# Side-chain replacements in a nanobody against a protein adenylyltransferase

The target is a protein adenylyltransferase, or possibly one domain of it: MMKFNEIKQMLAEHKQELKDKFRVKEIGVFGSYIRGKETEKSDVDMLVEFYGPPGWEFIDLEDYLSNLIGVKVDLVMKTALKPRIGKHILREVQYI

The starting binder was a 112-residue nanobody: EVQLVESGGGLVQAGGSLRLSCVASGIIDDLGAVAWYRQPPGNERDWVATIAYDEPNYADSVKGRFTVSRDNAKNTLYLQMNSLEPEDTATYYCWDYANKIWGQGTLVTVSS

Predicted starting complex, target first:
């Protein structure tokens, strides 16, 4: 089972591709993987911000990250966060 | 529970216009970032336009012909489609980034 530090390293190694191909401005991890409470069935929760409104990038990026990590990625767009729920995510997220 | 329902599709001659609507129900807050996709017959779903707050973005194939907009008071997303071409024939879906849900789709057929 992949741990947060391994996920962080893989994202860092691909950071330029994420920027160039998917227009990712910033990406981070939150949820069970940050707290060390993940199971083998846990999704990896990721928070993303793009350089402007995404087109094809959001859905394709979620699939790309899932294939890269080998675990289902649940991608959340930072600019779509609702204020009441979003505060919790923003406090725990660790950006790459 | 959030639901998206598209309407406004139909049969139109090439060069014509249609306006699609997508009504969101079960929303507590305003729509934040929403998009239109389309699926031509026998093909994959393809991105058409996104609007995030007041900033739109368009696929190259529709730029200048389509306009995305929204009415937050009605929780409704619009797609104004002008100068329609047979290649625009597809089922059109709306997408909500916050809830990660699709609508059921509305069929647009453009005849030559």
């Amino acid at each position: 089972m992949m741990k947060f530090n391994e996920i962080k390293q893989m994202l860092a190694e691909h950071k330029q591709e994420l920027k160039d191909k998917f227009r990712v401005k910033e990406i981070g991890v939150f949820g069970s993987y940050i707290r060390g409470k993940e199971t083998e069935k846990s999704d990896v929760d990721m928070l993303v911000e793009f350089y402007g409104p995404p087109g094809w990038e959001f859905i394709d990026l979620e699939d790309y990250l899932s294939n890269l990590i080998g675990v289902k990625v649940d991608l959340v767009m930072k600019t779509a966060l609702k204020p009441r729920i979003g505060k919790h995510i923003l406090r725990e997220v660790q950006y790459i | 529970e959030v639901q998206l329902v598209e309407s406004g599709g139909g049969l139109v001659q090439a060069g014509g216009s249609l306006r699609l609507s997508c009504v969101a129900s079960g929303i507590i807050d305003d729509l934040g970032a929403v998009a239109w996709y389309r699926q031509p017959p026998g093909n994959e779903r393809d991105w058409v336009a996104t609007i995030a707050y007041d900033e739109p973005n368009y696929a190259d194939s529709v730029k200048g012909r389509f306009t995305v907009s929204r009415d937050n008071a009605k929780n409704t997303l619009y797609l104004q489609m002008n100068s329609l071409e047979p290649e625009d024939t597809a089922t059109y879906y709306c997408w909500d980034y916050a809830n990660k849900i699709w609508g059921q789709g509305t069929l647009v057929t453009v005849s030559s």

The site took in a target loop at Pro53, Pro54 and Gly55, a helical surface bearing Trp56, Phe58, Ile59 and Glu62, and the strand residues Asp74, Leu75 and Met77, followed by Thr79, Ala80 and Lys82. Residues are numbered sequentially along each chain, without an antibody numbering scheme.

All structures and effects on binding were computed, not measured, and reflect how a structure prediction model judged the interface. Each design carried one replacement and was compared with the working design, the best up to that point.

## CDR3 and the surface around the target's Phe58

Y97K made predicted binding far weaker than in the starting nanobody. The binder's Tyr97 had rested against the target's Pro54, Phe58 and Met77, and with lysine the complex could not be modelled with confidence. A flexible, charged chain was probably a poor substitute for a ring on this nonpolar patch.

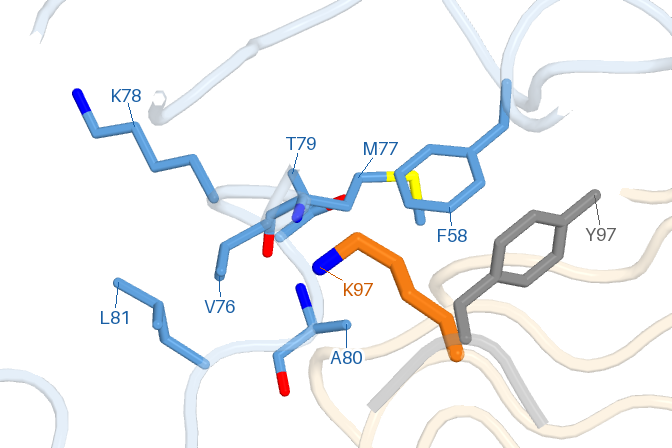
Y97K laid onto the earlier pose near the target's Phe58, Met77 and Ala80, with the old side chain gray, the new one orange and target residues blue. Each close-up shows one of several predicted models, with close polar atoms joined by dashes; the text follows the consensus of the predictions, so the two can differ.

With K100R, predicted affinity fell. The binder's Lys100 had lain against the target's Phe58, formed salt bridges with Glu62 and Asp74, and hydrogen-bonded to the backbone of Leu75. Arginine kept the charge but gave no reliable pose, suggesting that its broad, flat tip fitted less well than lysine's compact amine.

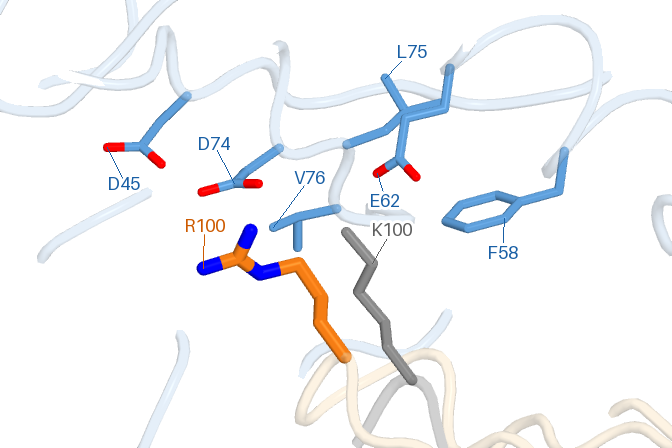
K100R beside the target's Phe58, Glu62, Asp74 and Leu75.

The predicted effect of Y97D was strongly negative, and the binder's placement became uncertain. Aspartate is short and costly to strip of water, so it likely could not cover the target's Pro54, Phe58 and Met77 as tyrosine had.

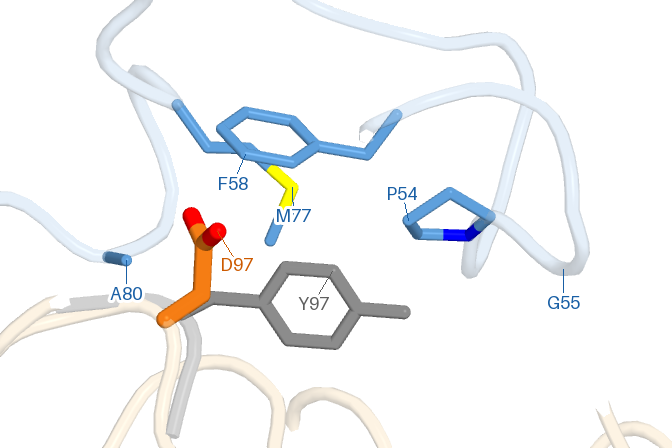
Y97D laid onto the earlier pose, with the target's Pro54, Phe58 and Met77.

Y97H came out far behind in the prediction. No trustworthy pose emerged, even though histidine is aromatic. Its smaller, more polar ring may have offered too little nonpolar surface to the three target residues that tyrosine had touched.

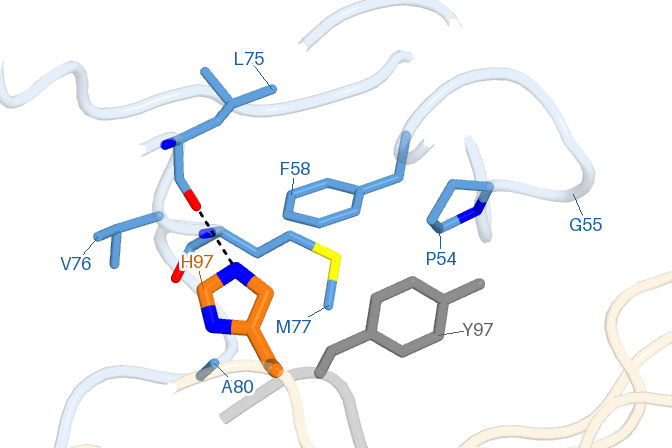
Y97H near the target's Pro54, Phe58 and Met77.

For Y97V, predicted affinity dropped steeply, again without a dependable model of the complex. Valine is nonpolar but short, which suggested that the patch called for reach as well as hydrophobicity.

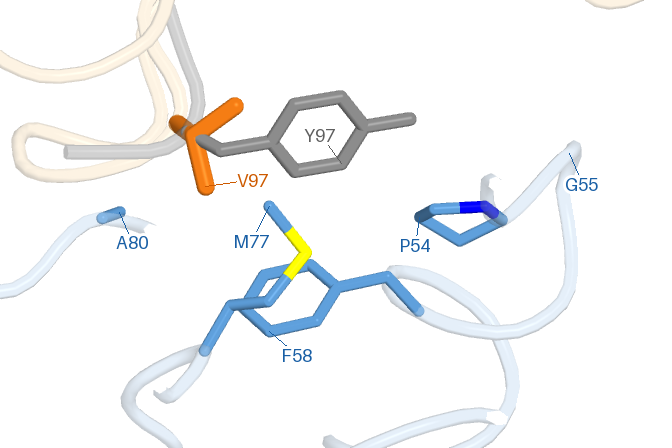
Y97V with the target's Pro54, Gly55, Phe58 and Met77.

N99E strengthened predicted binding and became the working design. Neither the old asparagine nor the new glutamate held a steady contact with the target, so the contacts did not explain the gain. Longer-range attraction to the target's nearby Lys82 was one possibility.

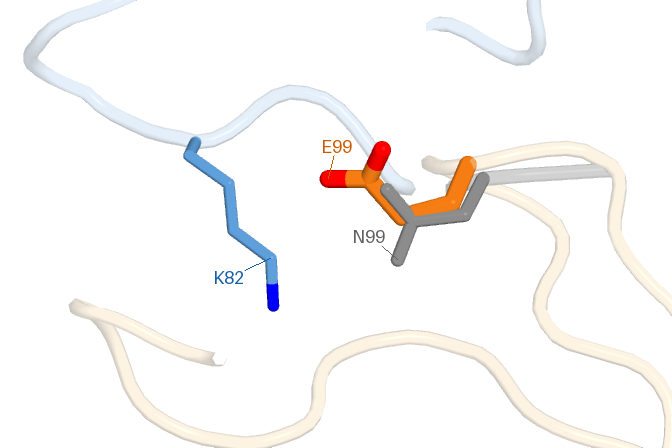
N99E and the target's Lys82.

## CDR1, CDR3 and the target's strand and neighbouring residues

L31E was expected to hurt. The binder's Leu31 had only grazed the target's Lys82, and glutamate made similarly faint contact with Thr79. Elsewhere, the binder's Glu99 gained a salt bridge with Lys82, and its Tyr97 a hydrogen bond to the target's Gly55 backbone. However, the binder's Asp29 stopped packing against Lys82, and the backbone of its Asp30 lost a hydrogen bond to that lysine. A third consecutive acidic residue may have unsettled CDR1.

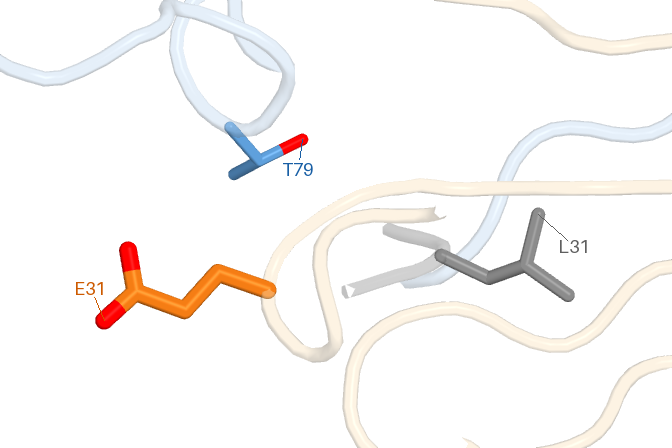
L31E near the target's Thr79, with the old binder laid onto the new pose.

L31M left predicted binding essentially unchanged, and the working design kept its leucine. Methionine had no lasting contact with the target, but leucine's brush with Lys82 had offered little to lose. A similar nonpolar side chain seemed to be tolerated where an acid was not.

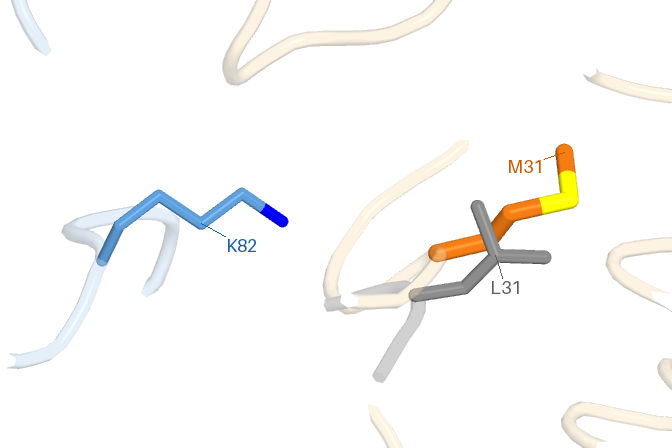
L31M and the target's Lys82.

Predicted binding was weaker with K100E. Glutamate kept none of lysine's contacts with the target's Phe58, Glu62, Asp74 and Leu75, and the binder adopted a different pose. Repulsion from the two target carboxylates was a likely cause.

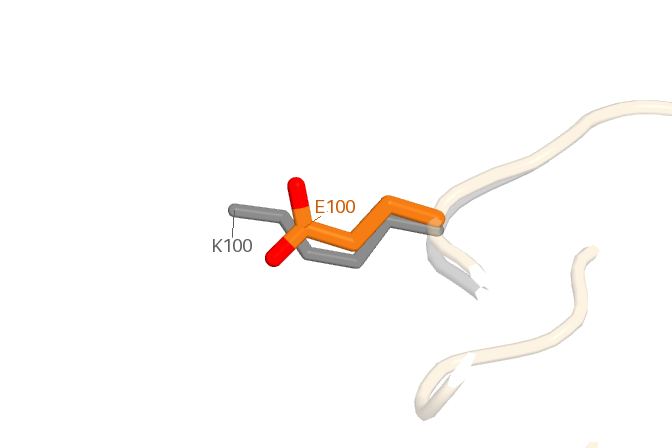
K100E with the old binder laid onto the new pose, and no target residue close enough to be drawn.

G32L came out ahead in the prediction and joined N99E in the working design. The binder's Gly32 in CDR1 had made only glancing contact with the target's Lys82, whereas leucine packed against Ala80. The gain plausibly came from adding nonpolar surface where there had been no side chain.

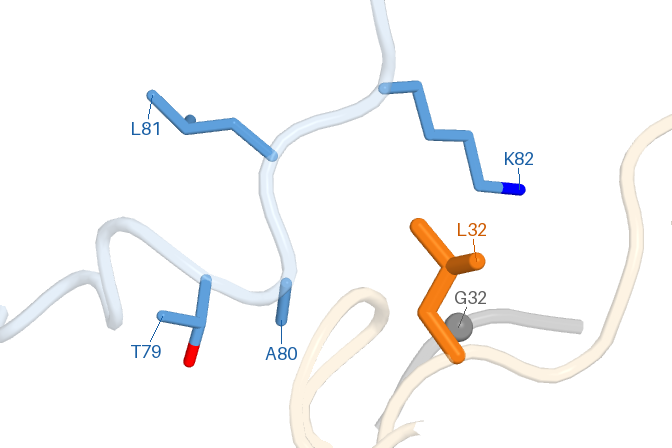
G32L beside the target's Thr79, Ala80, Leu81 and Lys82.

K100R, tried on this updated working design, had a strongly negative predicted effect. This time a pose could be examined. Arginine retained the salt bridge with the target's Glu62 and the hydrogen bond to the Leu75 backbone, but lost the Asp74 salt bridge and the packing against Phe58. Positive charge alone was apparently not enough without lysine's shape.

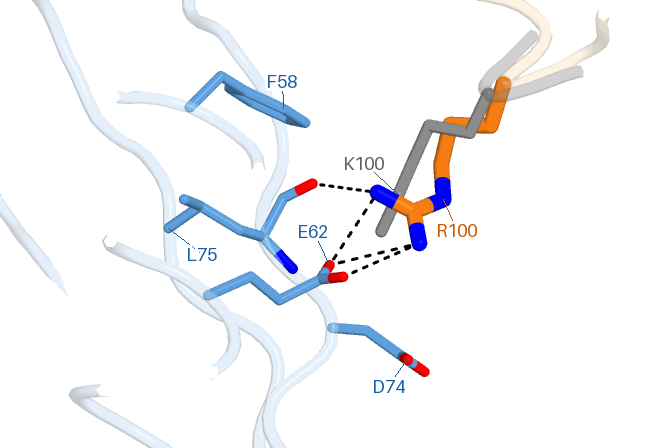
K100R among the target's Phe58, Glu62, Asp74 and Leu75.

## The three CDRs around the target's Pro53, Pro54 and Met77

P56T was about neutral in the prediction and was not carried forward. At this CDR2 position, proline and threonine both just skimmed the target's Pro53. The binder's framework Tyr37 picked up a hydrogen bond to the target's Gly55 backbone, with no clear benefit.

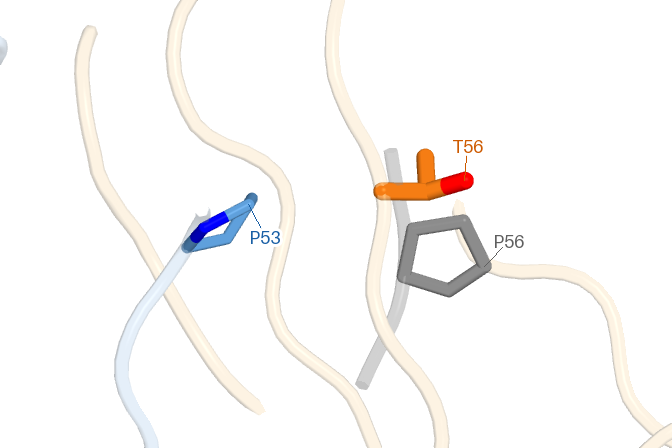
P56T next to the target's Pro53.

With K100I, predicted affinity fell sharply, and the model could not place the binder confidently. Isoleucine can form neither lysine's salt bridges with the target's Glu62 and Asp74 nor its side-chain hydrogen bond to Leu75. Any packing it might have offered Phe58 presumably could not compensate.

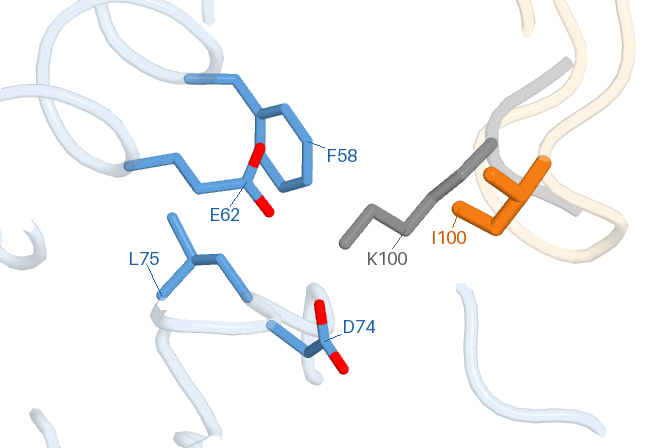
K100I facing the target's Phe58, Glu62, Asp74 and Leu75.

Y97L was expected to hurt a great deal. Leucine still packed against the target's Pro54 and Met77 but no longer reached Phe58. The binder's Tyr37 gained contact with the target's Trp56, while its Asp29 lost contact with Lys82. Together with the other replacements at position 97, this suggested that a large ring was needed to span the whole patch.

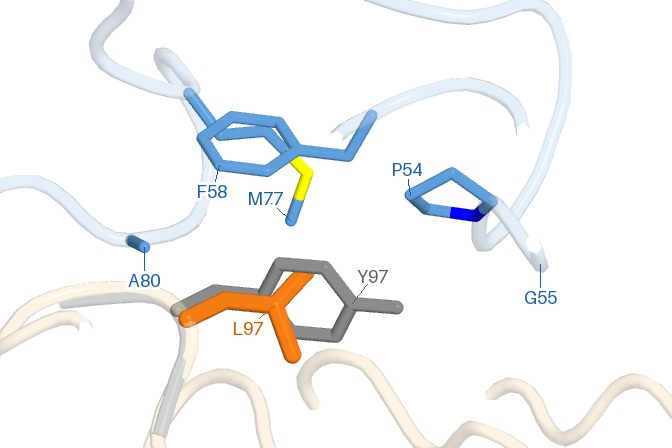
Y97L with the target's Pro54, Phe58 and Met77.

N57Y weakened predicted binding. In CDR2, Asn57 had packed against the target's Pro53 and hydrogen-bonded to its backbone. Tyrosine spread across the target's Arg23, Pro53, Pro54 and Gly55 but gave up that bond. The binder's Thr50 also lost its packing against Pro54, although its Tyr97 gained a hydrogen bond to the Gly55 backbone. Broader contact seemed not to repay the loss of a well-placed polar group and the neighbouring packing.

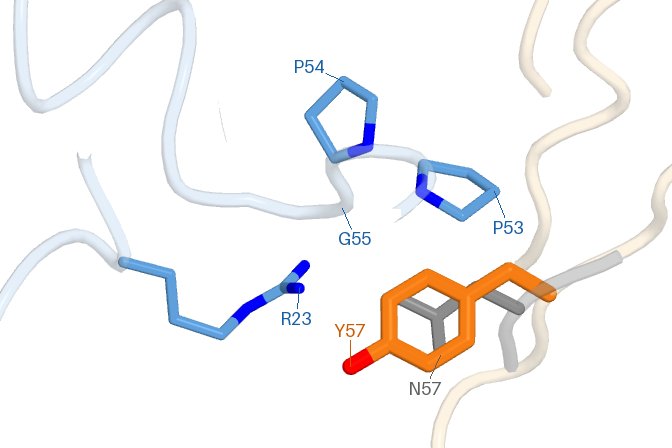
N57Y against the target's Arg23, Pro53, Pro54 and Gly55.

A33L raised predicted affinity and entered the working design. The binder's Ala33 in CDR1 had touched only the target's Ala80, while leucine reached Met77, Thr79 and Ala80. The binder's Tyr97 also gained the hydrogen bond to the Gly55 backbone, but that had appeared in weaker designs too, so fuller packing by Leu33 was the likelier explanation. The gain came even though the binder's Asp29, Tyr53 and Ala98 lost their packing against the target's Lys82, Thr79 and Ala80, respectively.

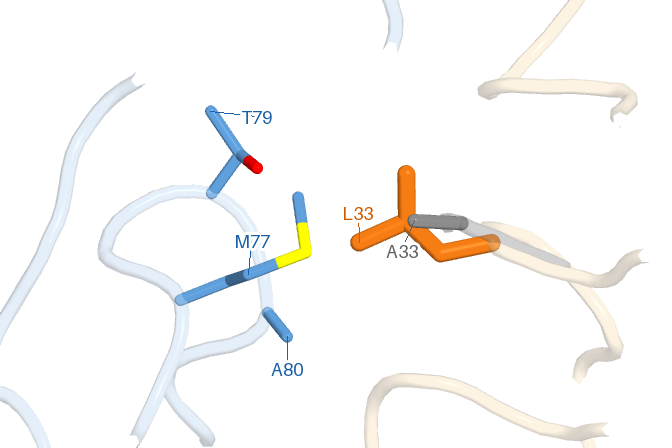
A33L against the target's Met77, Thr79 and Ala80.

## The whole interface

The best design overall was G32L+A33L+N99E, with a confidently modelled interface and far stronger predicted binding than the starting nanobody.

Its sequence was: EVQLVESGGGLVQAGGSLRLSCVASGIIDDLLLVAWYRQPPGNERDWVATIAYDEPNYADSVKGRFTVSRDNAKNTLYLQMNSLEPEDTATYYCWDYAEKIWGQGTLVTVSS

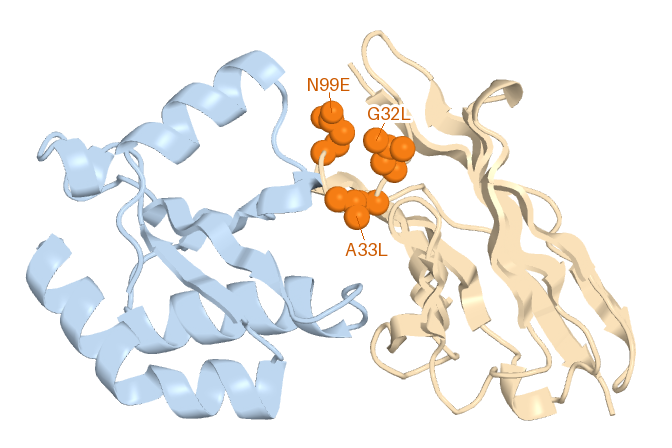
The final complex, with the target pale blue, the binder pale orange and the side chains that differ from the start as orange spheres.

## What this target wants from a binder

The predictions favored tyrosine at binder position 97, covering the target's Pro54, Phe58 and Met77, and lysine at 100, lying along Phe58 and reaching Glu62, Asp74 and the Leu75 backbone. They also favored leucine at 33, over Met77, Thr79 and Ala80, and asparagine at 57, bonded to the Pro53 backbone. Leucine at 32 and glutamate at 99 each improved the prediction, though neither was among the main contacts of the final model.

Other binder residues supported the interface but were never varied. Tyr37, Trp47, Trp95 and Trp102 together covered the target's Gly55, Trp56, Phe58 and Ile59. The binder's Ala52 and Glu55 packed against Pro53, and its Thr50 and Tyr53 hydrogen-bonded to the target backbone at Pro54 and Thr79, respectively.

Methionine at 31 and threonine at 56 made little predicted difference. The changes to avoid, according to the predictions, were smaller or charged side chains at 97, an acid at 31, a bulky ring at 57, and the loss of lysine at 100, even to arginine.